Biochemist: The target is an SMI1 / KNR4 family protein from Novipirellula artificiosorum: MVRFHDWMLNSRFPLIPVVRWPNMASVTHVNSLDLPALLVALIGSNRWCPPDDRSVFDTFVDEHSGVTFYSTSQMEKETSWWLSLAVDGSCFRGNADSAHSPGDMEPSKTVLIGDVGIGFDAPFALDYRTSTVNPRIIHYRWHEDNKHSRWVEIAPNLSFFLNALNL

The starting nanobody, numbered sequentially along its chain, is: EVQLVESGGGLVQPGGSLRLSCAASGGTLSNYLMGWFRQAPGKEREFVAAISLSRGFTAYADSVKGRFTISADNSKNTAYLQMNSLKPEDTAVYYCAKKRGGEGPDWGQGTLVTVSS

In silico complex, binder last:
């Protein structure tokens, strides 16, 4: 096993080695929010895809029946759709809950990026309330009595989310 | 290709009832969220009710809870909206929609409900 040179040990910014390419052929913002640079890079390189082993999602979600990672056009459509449902008081918005954060979603700070259900019932999203450049990942959990349906944080940022999925 | 046809709209007095139907053709509904939306003149389309055929949950707008009931009959590929205790504020064109993650929404043509004395 060959050891890495001391140069690697002195890096202060280790985990985003990819220089952003000047290729801006597709949408880089959704809902007036800039997509994380890592996400744009993965989309542009065709690496924004669900893992082959879907069981990795068992640690994040109660159940999954199909996994979709959205293209940018799907992010636009699915976010717009969800926002039309997430009016004040609706179960699609949820209710803020500091004990089980966040409990809700904020329409102006949310981008849906995928879904772990076959139906329209299990999205996960970027939540920019925590950061404009490195938002957390939240996931919608339905409950049979709607009032306990809520948004839950499943990762503090995209890098954590991808690492946990072995991506 | 699944197409949606709404029926059951009409004129009814305040306090009355109507049952809307949304029949699907060209495929099954078992993996979809089915929903009812409405649009009153001069207003944006708003959510009314939804049923997930894969998970068995229902959801309602606060304005209709306790008065409206969504259901589905998988053998007929049909979703229903039972509307009771109707109010003038319920006057709108009612649209059925189907949605699956990454697909749709796909809309029906709408059926007019008028609640007036």
């Amino acid at each position: 096993m060959v050891r890495f040179h001391d140069w690697m040990l002195n890096s202060r910014f280790p985990l985003i080695p990819v220089v952003r390419w000047p290729n801006m052929a597709s949408v880089t913002h959704v809902n007036s929010l800039d997509l994380p640079a890592l996400l744009v890079a993965l989309i542009g390189s065709n690496r924004w895809c669900p893992p082959d082993d879907r069981s990795v999602f068992d640690t994040f979600v109660d159940e999954h029946s199909g996994v979709t990672f959205y293209s940018t056009s799907q992010m636009e459509k699915e976010t717009s759709w969800w926002l039309s449902l997430a009016v004040d008081g609706s179960c699609f918005r949820g209710n803020a809950d500091s004990a089980h954060s966040p409990g809700d979603m904020e329409p102006s700070k949310t981008v849906l990026i995928g879904d772990v259900g076959i139906g329209f019932d299990a999205p996960f999203a970027l939540d920019y309330r925590t950061s404009t450049v490195n938002p957390r990942i939240i996931h919608y959990r339905w409950h049979e009595d709607n009032k306990h349906s809520r948004w839950v944080e499943i990762a503090p940022n995209l890098s954590f989310f991808l690492n946990a999925l072995n991506l | 290709e699944v197409q949606l046809v709404e029926s059951g709209g009409g004129l009814v007095q305040p306090g009355g009832s109507l049952r809307l139907s949304c029949a699907a053709s060209g495929g099954t509904l078992s993996n979809y969220l089915m929903g009812w939306f409405r649009q009153a003149p001069g207003k944006e389309r708003e959510f009314v009710a939804a049923i997930s055929l894969s998970r068995g949950f229902t959801a309602y707008a606060d304005s209709v809870k306790g008065r409206f009931t969504i259901s589905a009959d998988n053998s007929k590929n049909t979703a229903y909206l039972q509307m009771n205790s109707l109010k003038p504020e319920d006057t709108a064109v009612y649209y059925c929609a189907k949605k699956r993650g990454g697909e749709g929404p796909d809309w029906g043509q709408g059926t007019l409900v008028t609640v007036s004395s």

Structural biologist: All structures and binding changes here are computed predictions, not laboratory measurements.

Biochemist: In the binder, F57 contacts target D121 and W142, and P105 contacts target W81. Does F57V+P105Y attach better?

Structural biologist: No, it is predicted to attach less well. No reliable pose emerges to show which edit matters, and the starting design remains the current lead.

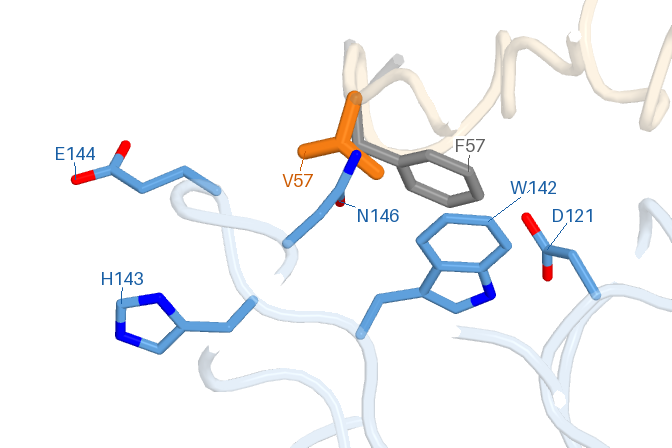
Binder F57V near target D121 and W142, with the old side chain gray, the new orange and target residues blue. Each close-up shows one of several predicted models, with close polar atoms joined by dashes; the description keeps to bonds found in a majority of the models.

Biochemist: Binder K99 salt-bridges target E78 and lies against W81. Does K99L preserve, improve or reduce binding?

Structural biologist: Predicted binding is preserved, and the edit isn't kept. Leucine still meets W81, and binder N31 gains a backbone hydrogen bond to target G119, perhaps offsetting the lost bridge.

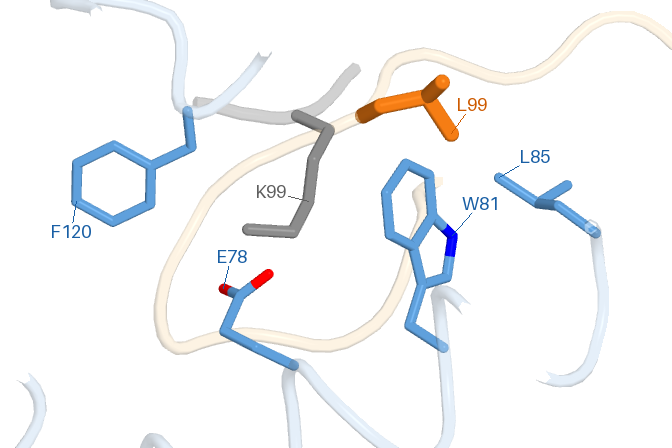
Binder K99L near target E78 and W81.

Biochemist: Binder R55 salt-bridges target E63 and D121, while G101 grazes target I118 and F120. What's R55K+G101W likely to do to binding?

Structural biologist: It is expected to diminish it. The pose is uncertain, so lysine's shorter reach and tryptophan's bulk are only possible causes.

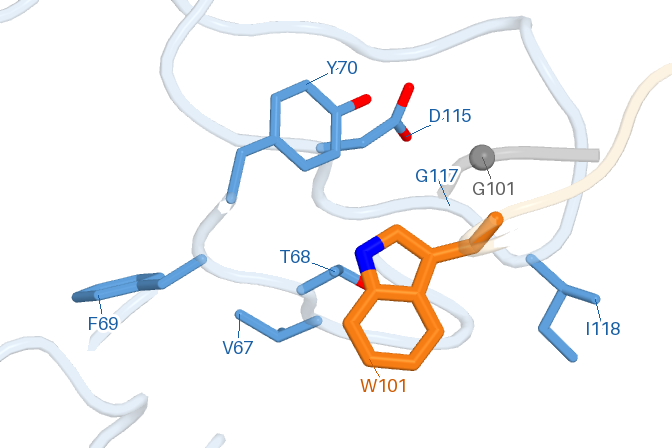
Binder G101W, overlaid on the earlier pose, near target Y70 and I118.

Biochemist: Could R55F+P105A, replacing that arginine and the proline against target W81, give a tighter hold?

Structural biologist: No, a looser hold is predicted, without a dependable pose. Phenylalanine cannot form arginine's salt bridges, though P105A may also contribute.

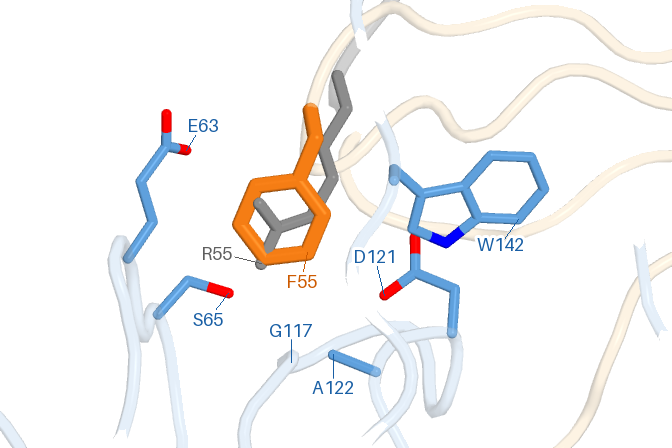
Binder R55F near target E63 and D121.

Biochemist: Binder R100 only brushes target I118, G119 and F120. Is R100S a gain, a loss or neutral?

Structural biologist: A predicted gain, making it the current lead. Serine has no lasting target contact, but binder K99 gains a hydrogen bond to F120's backbone. Removing a bulky side chain may let the binder's CDR3 loop settle.

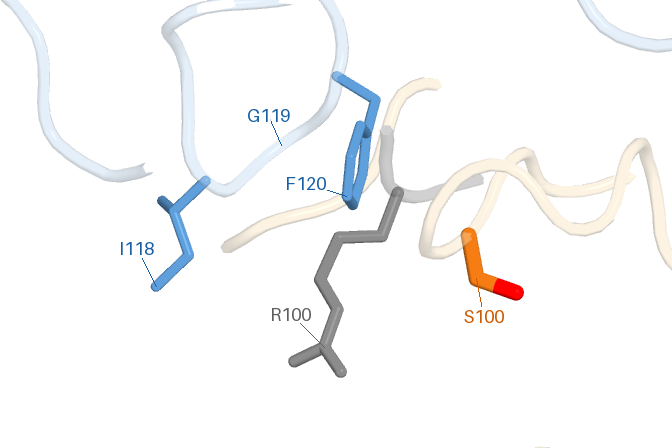
Binder R100S near target I118, G119 and F120.

Biochemist: Binder L33 contacts target L85 and F92, G102's backbone hydrogen-bonds to target Q74 and E78, and G104 skims target K77 and E78. Does L33F+G102I+G104D lose affinity?

Structural biologist: No, it gains predicted affinity, and all three edits carry forward. F33 additionally reaches target W81 and F120, I102 meets target Y70, Q74 and G119, and D104 salt-bridges target K77. Together, fuller packing and charge pairing probably outweigh the hydrogen bonds lost by binder S52, S54 and K99.

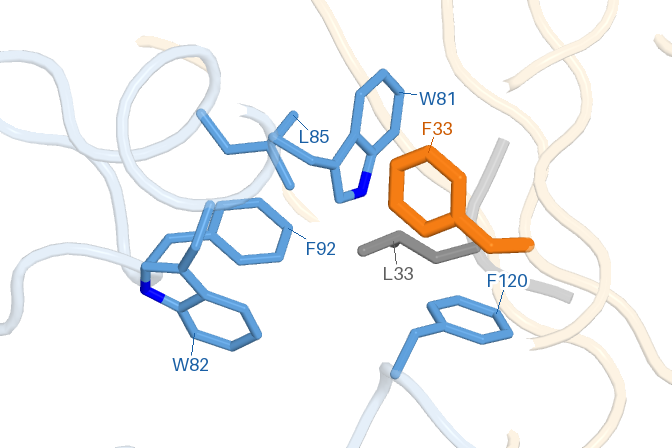
Binder L33F near target W81, L85, F92 and F120.

Biochemist: Binder G56 has no stable target contact, and G101 lightly touches target E78, I118 and F120. Does G56S+G101D attach better?

Structural biologist: Yes, it is predicted to, and becomes the current lead. S56 makes no lasting contact and D101 only grazes E78 and F120, so local contacts don't explain it. Elsewhere, binder F47 and A61 pick up target G89 and D88, respectively.

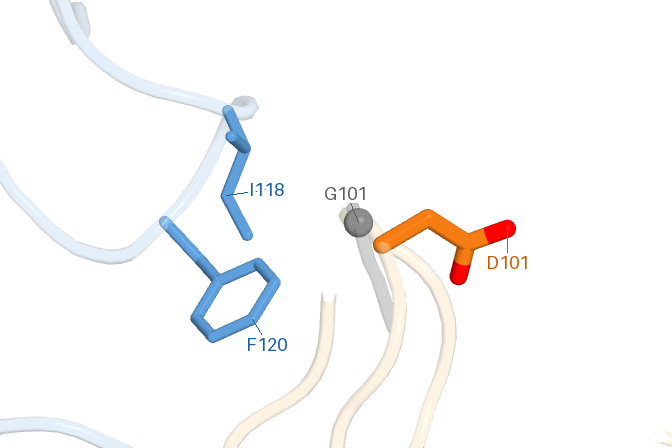
Binder G101D near target I118 and F120.

Biochemist: Binder F33 now rests against target L85, F92 and F120, while E103 brushes target E78. Is binding preserved, improved or reduced after F33L+E103K?

Structural biologist: Greatly reduced in the prediction, with no trustworthy pose. Leucine may fill the hydrophobic patch less fully, but the charge reversal could also be responsible.

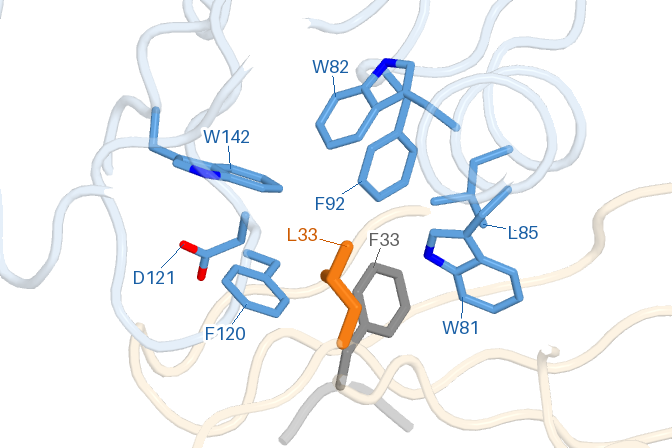
Binder F33L near target L85, F92 and F120.

Biochemist: Binder K99 pairs with target E78 and lies along W81 and F120, which binder S100 just reaches. What's K99I+S100A likely to do?

Structural biologist: Sharply diminish predicted binding. The placement is unresolved; branched isoleucine might fit poorly where lysine extends, but neither edit is isolated.

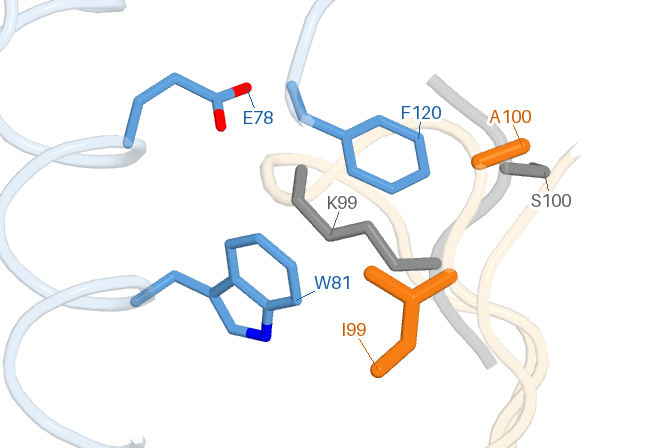
Binder K99I+S100A near target E78, W81 and F120.

Biochemist: Could N31I+K99F tighten the hold, replacing that same lysine and an asparagine that grazes target I118?

Structural biologist: No, the modelled hold is far looser. Lost charge or added bulk at binder position 99 might matter, but without a credible pose, N31I remains a suspect too.

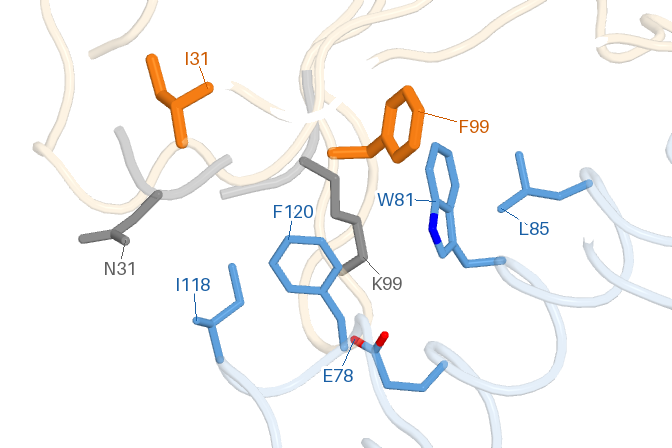
Binder N31I+K99F, overlaid on the earlier pose, near target E78, W81 and I118.

Biochemist: Binder R55 now salt-bridges target D121 and contacts W142, while I102 meets target Q74, E78 and G119. Is R55K+I102T a gain, a loss or neutral?

Structural biologist: A large predicted loss. K55 touches D121 without the salt bridge, and T102 has no persistent contact. Positive charge alone may not replace arginine, and smaller, polar threonine apparently cannot reproduce isoleucine's packing.

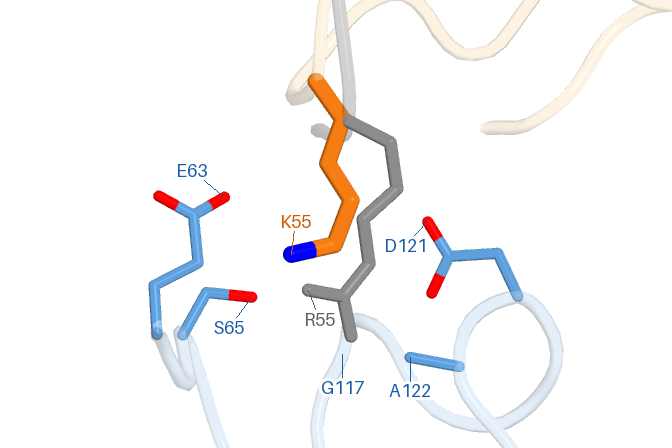
Binder R55K near target E63 and D121, with the old binder overlaid on the new pose.

Biochemist: Binder S52 has no consistent target contact, and D101 skims target E78 and F120. Does S52F+D101G lose affinity?

Structural biologist: No, computed affinity rises, and this mutant becomes the current lead. F52 nestles among target F92, F120, D121 and W142, while binder F33 and F57 relinquish F92. The restored glycine stays peripheral. Filling that aromatic patch is the plausible reason, although the reversion may contribute.

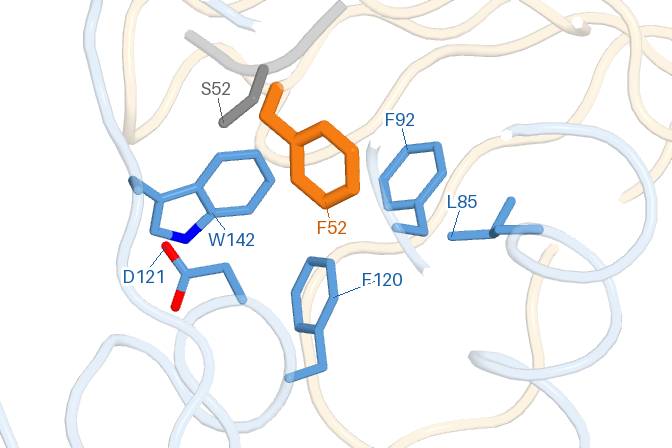
Binder S52F near target F92, F120, D121 and W142.

Biochemist: Binder K99 still bridges to target E78 and contacts W81 and F120, with binder S100 brushing F120. Does K99M+S100Y attach better?

Structural biologist: No, it is predicted to attach far less well. Methionine keeps both aromatic contacts but loses the bridge, tyrosine hardly engages, and hydrogen bonds to target D88 and S90 disappear. Charge may matter here, but K99L was tolerated earlier, so it isn't a complete explanation.

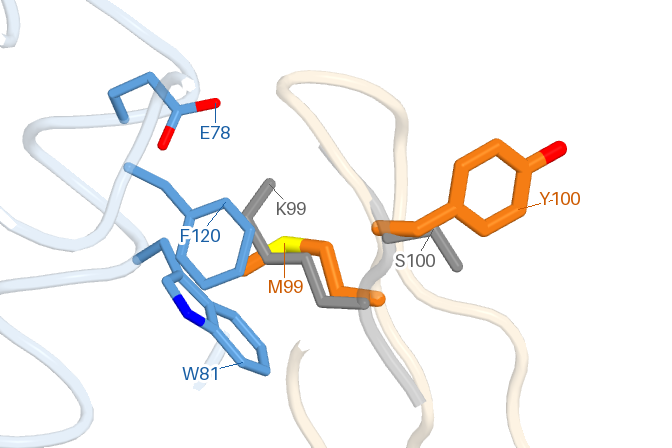
Binder K99M+S100Y near target E78, W81 and F120.

Biochemist: Binder F33 contacts target W81, L85 and F120, and F57 contacts target W142 and N146. Does F33E+F57Q preserve, improve or reduce binding?

Structural biologist: It greatly reduces predicted binding. The binder shifts, putting E33 against target W21 and Q57 against target M24, and binder R55 loses its salt bridges. Polar replacements probably suit the original hydrophobic surface poorly.

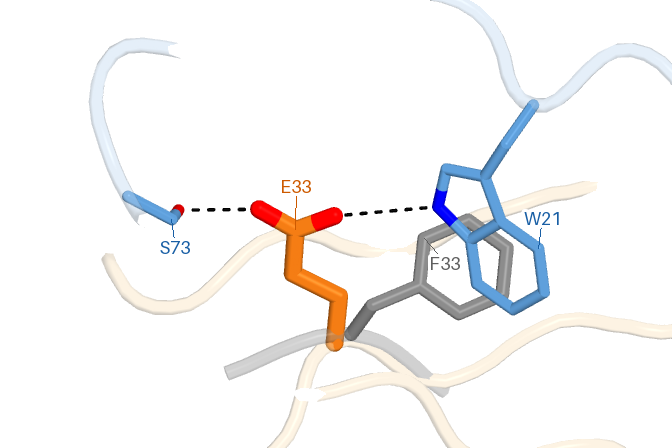
Binder F33E near target W21 and S73, with the old binder overlaid on the new pose.

Biochemist: Binder K99 and P105 both lean on target W81, with the lysine also engaging target E78 and F120. What's K99S+P105L likely to do?

Structural biologist: Markedly diminish modelled binding. L105 retains W81, but S99 merely grazes F120. Serine supplies neither lysine's charge nor the packing leucine retained, which may explain it, though losing proline's rigidity could also hurt.

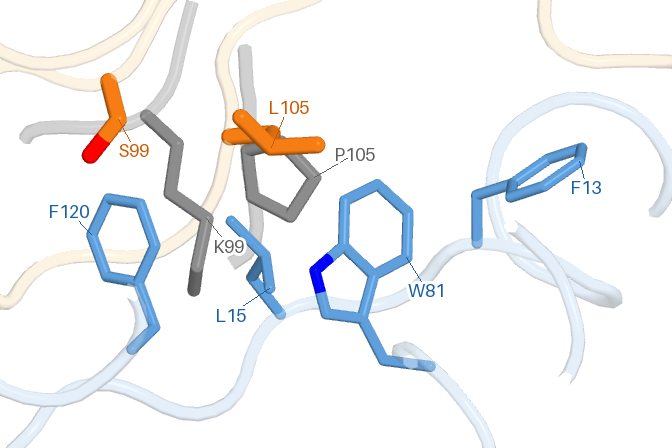
Binder K99S+P105L near target W81 and F120, with the old binder overlaid on the new pose.

Biochemist: Binder S54 hydrogen-bonds to target D121, and A59 touches target F92. Could S54G+A59V give a tighter hold?

Structural biologist: No, a much looser one is predicted. Glycine loses the hydrogen bond. Valine adds target W142 and N146, but binder F33 loses target L85, and binder F47 loses its hydrogen bond to target D88. The extra bulk may unseat the binder, though the edits' effects can't be separated.

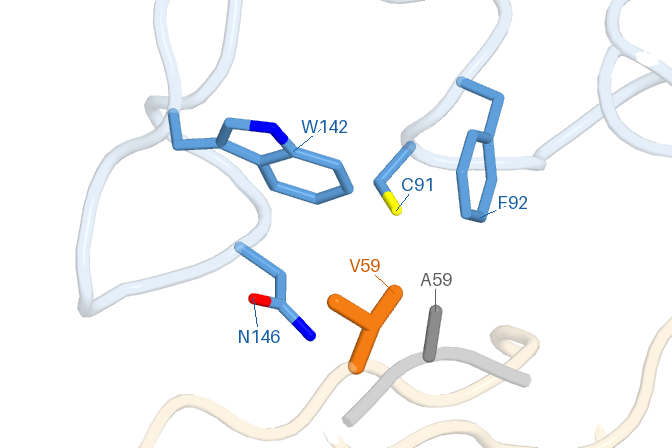
Binder A59V near target F92, W142 and N146.

Biochemist: Which design comes out best overall?

Structural biologist: The one carrying L33F+S52F+G56S+R100S+G102I+G104D, with a confidently modelled interface and far better predicted binding than the start: EVQLVESGGGLVQPGGSLRLSCAASGGTLSNYFMGWFRQAPGKEREFVAAIFLSRSFTAYADSVKGRFTISADNSKNTAYLQMNSLKPEDTAVYYCAKKSGIEDPDWGQGTLVTVSS

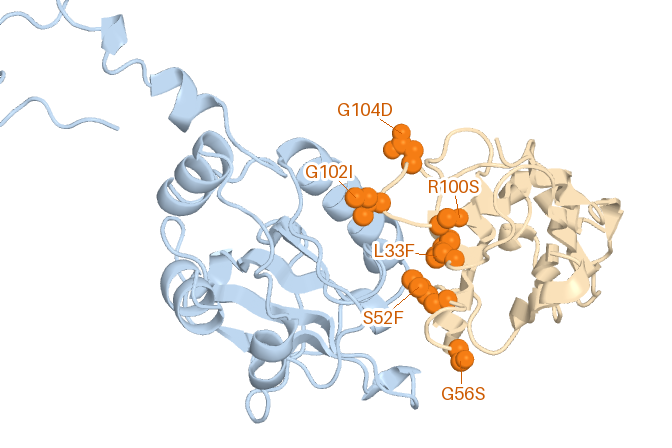
The final complex, with the target pale blue, the binder pale orange and side chains that differ from the start as orange spheres.

Biochemist: What does this target want from a binder?

Structural biologist: The predictions favor aromatic coverage of target W81, L85, F92, F120 and W142, supplied by binder F33 in CDR1, F52 and F57 in CDR2, and framework F37 and F47.

Around that core, they favor complementary charges: binder R55 with target E63 and D121, binder D104 with target K77, and binder D62 with target R93. Binder position 99 suits a side chain that reaches target W81; lysine also pairs with target E78, although leucine did about as well in the starting design. Elsewhere in the binder, the favored combination has hydrogen-bonding S54, hydrophobic I102, proline at 105 and small residues at 59 and 100.

They argue against making the aromatic core polar, replacing binder R55, or adding bulk at binder positions 59, 100 and 101. Those warnings rest mostly on combined edits, so each is tentative for any single position.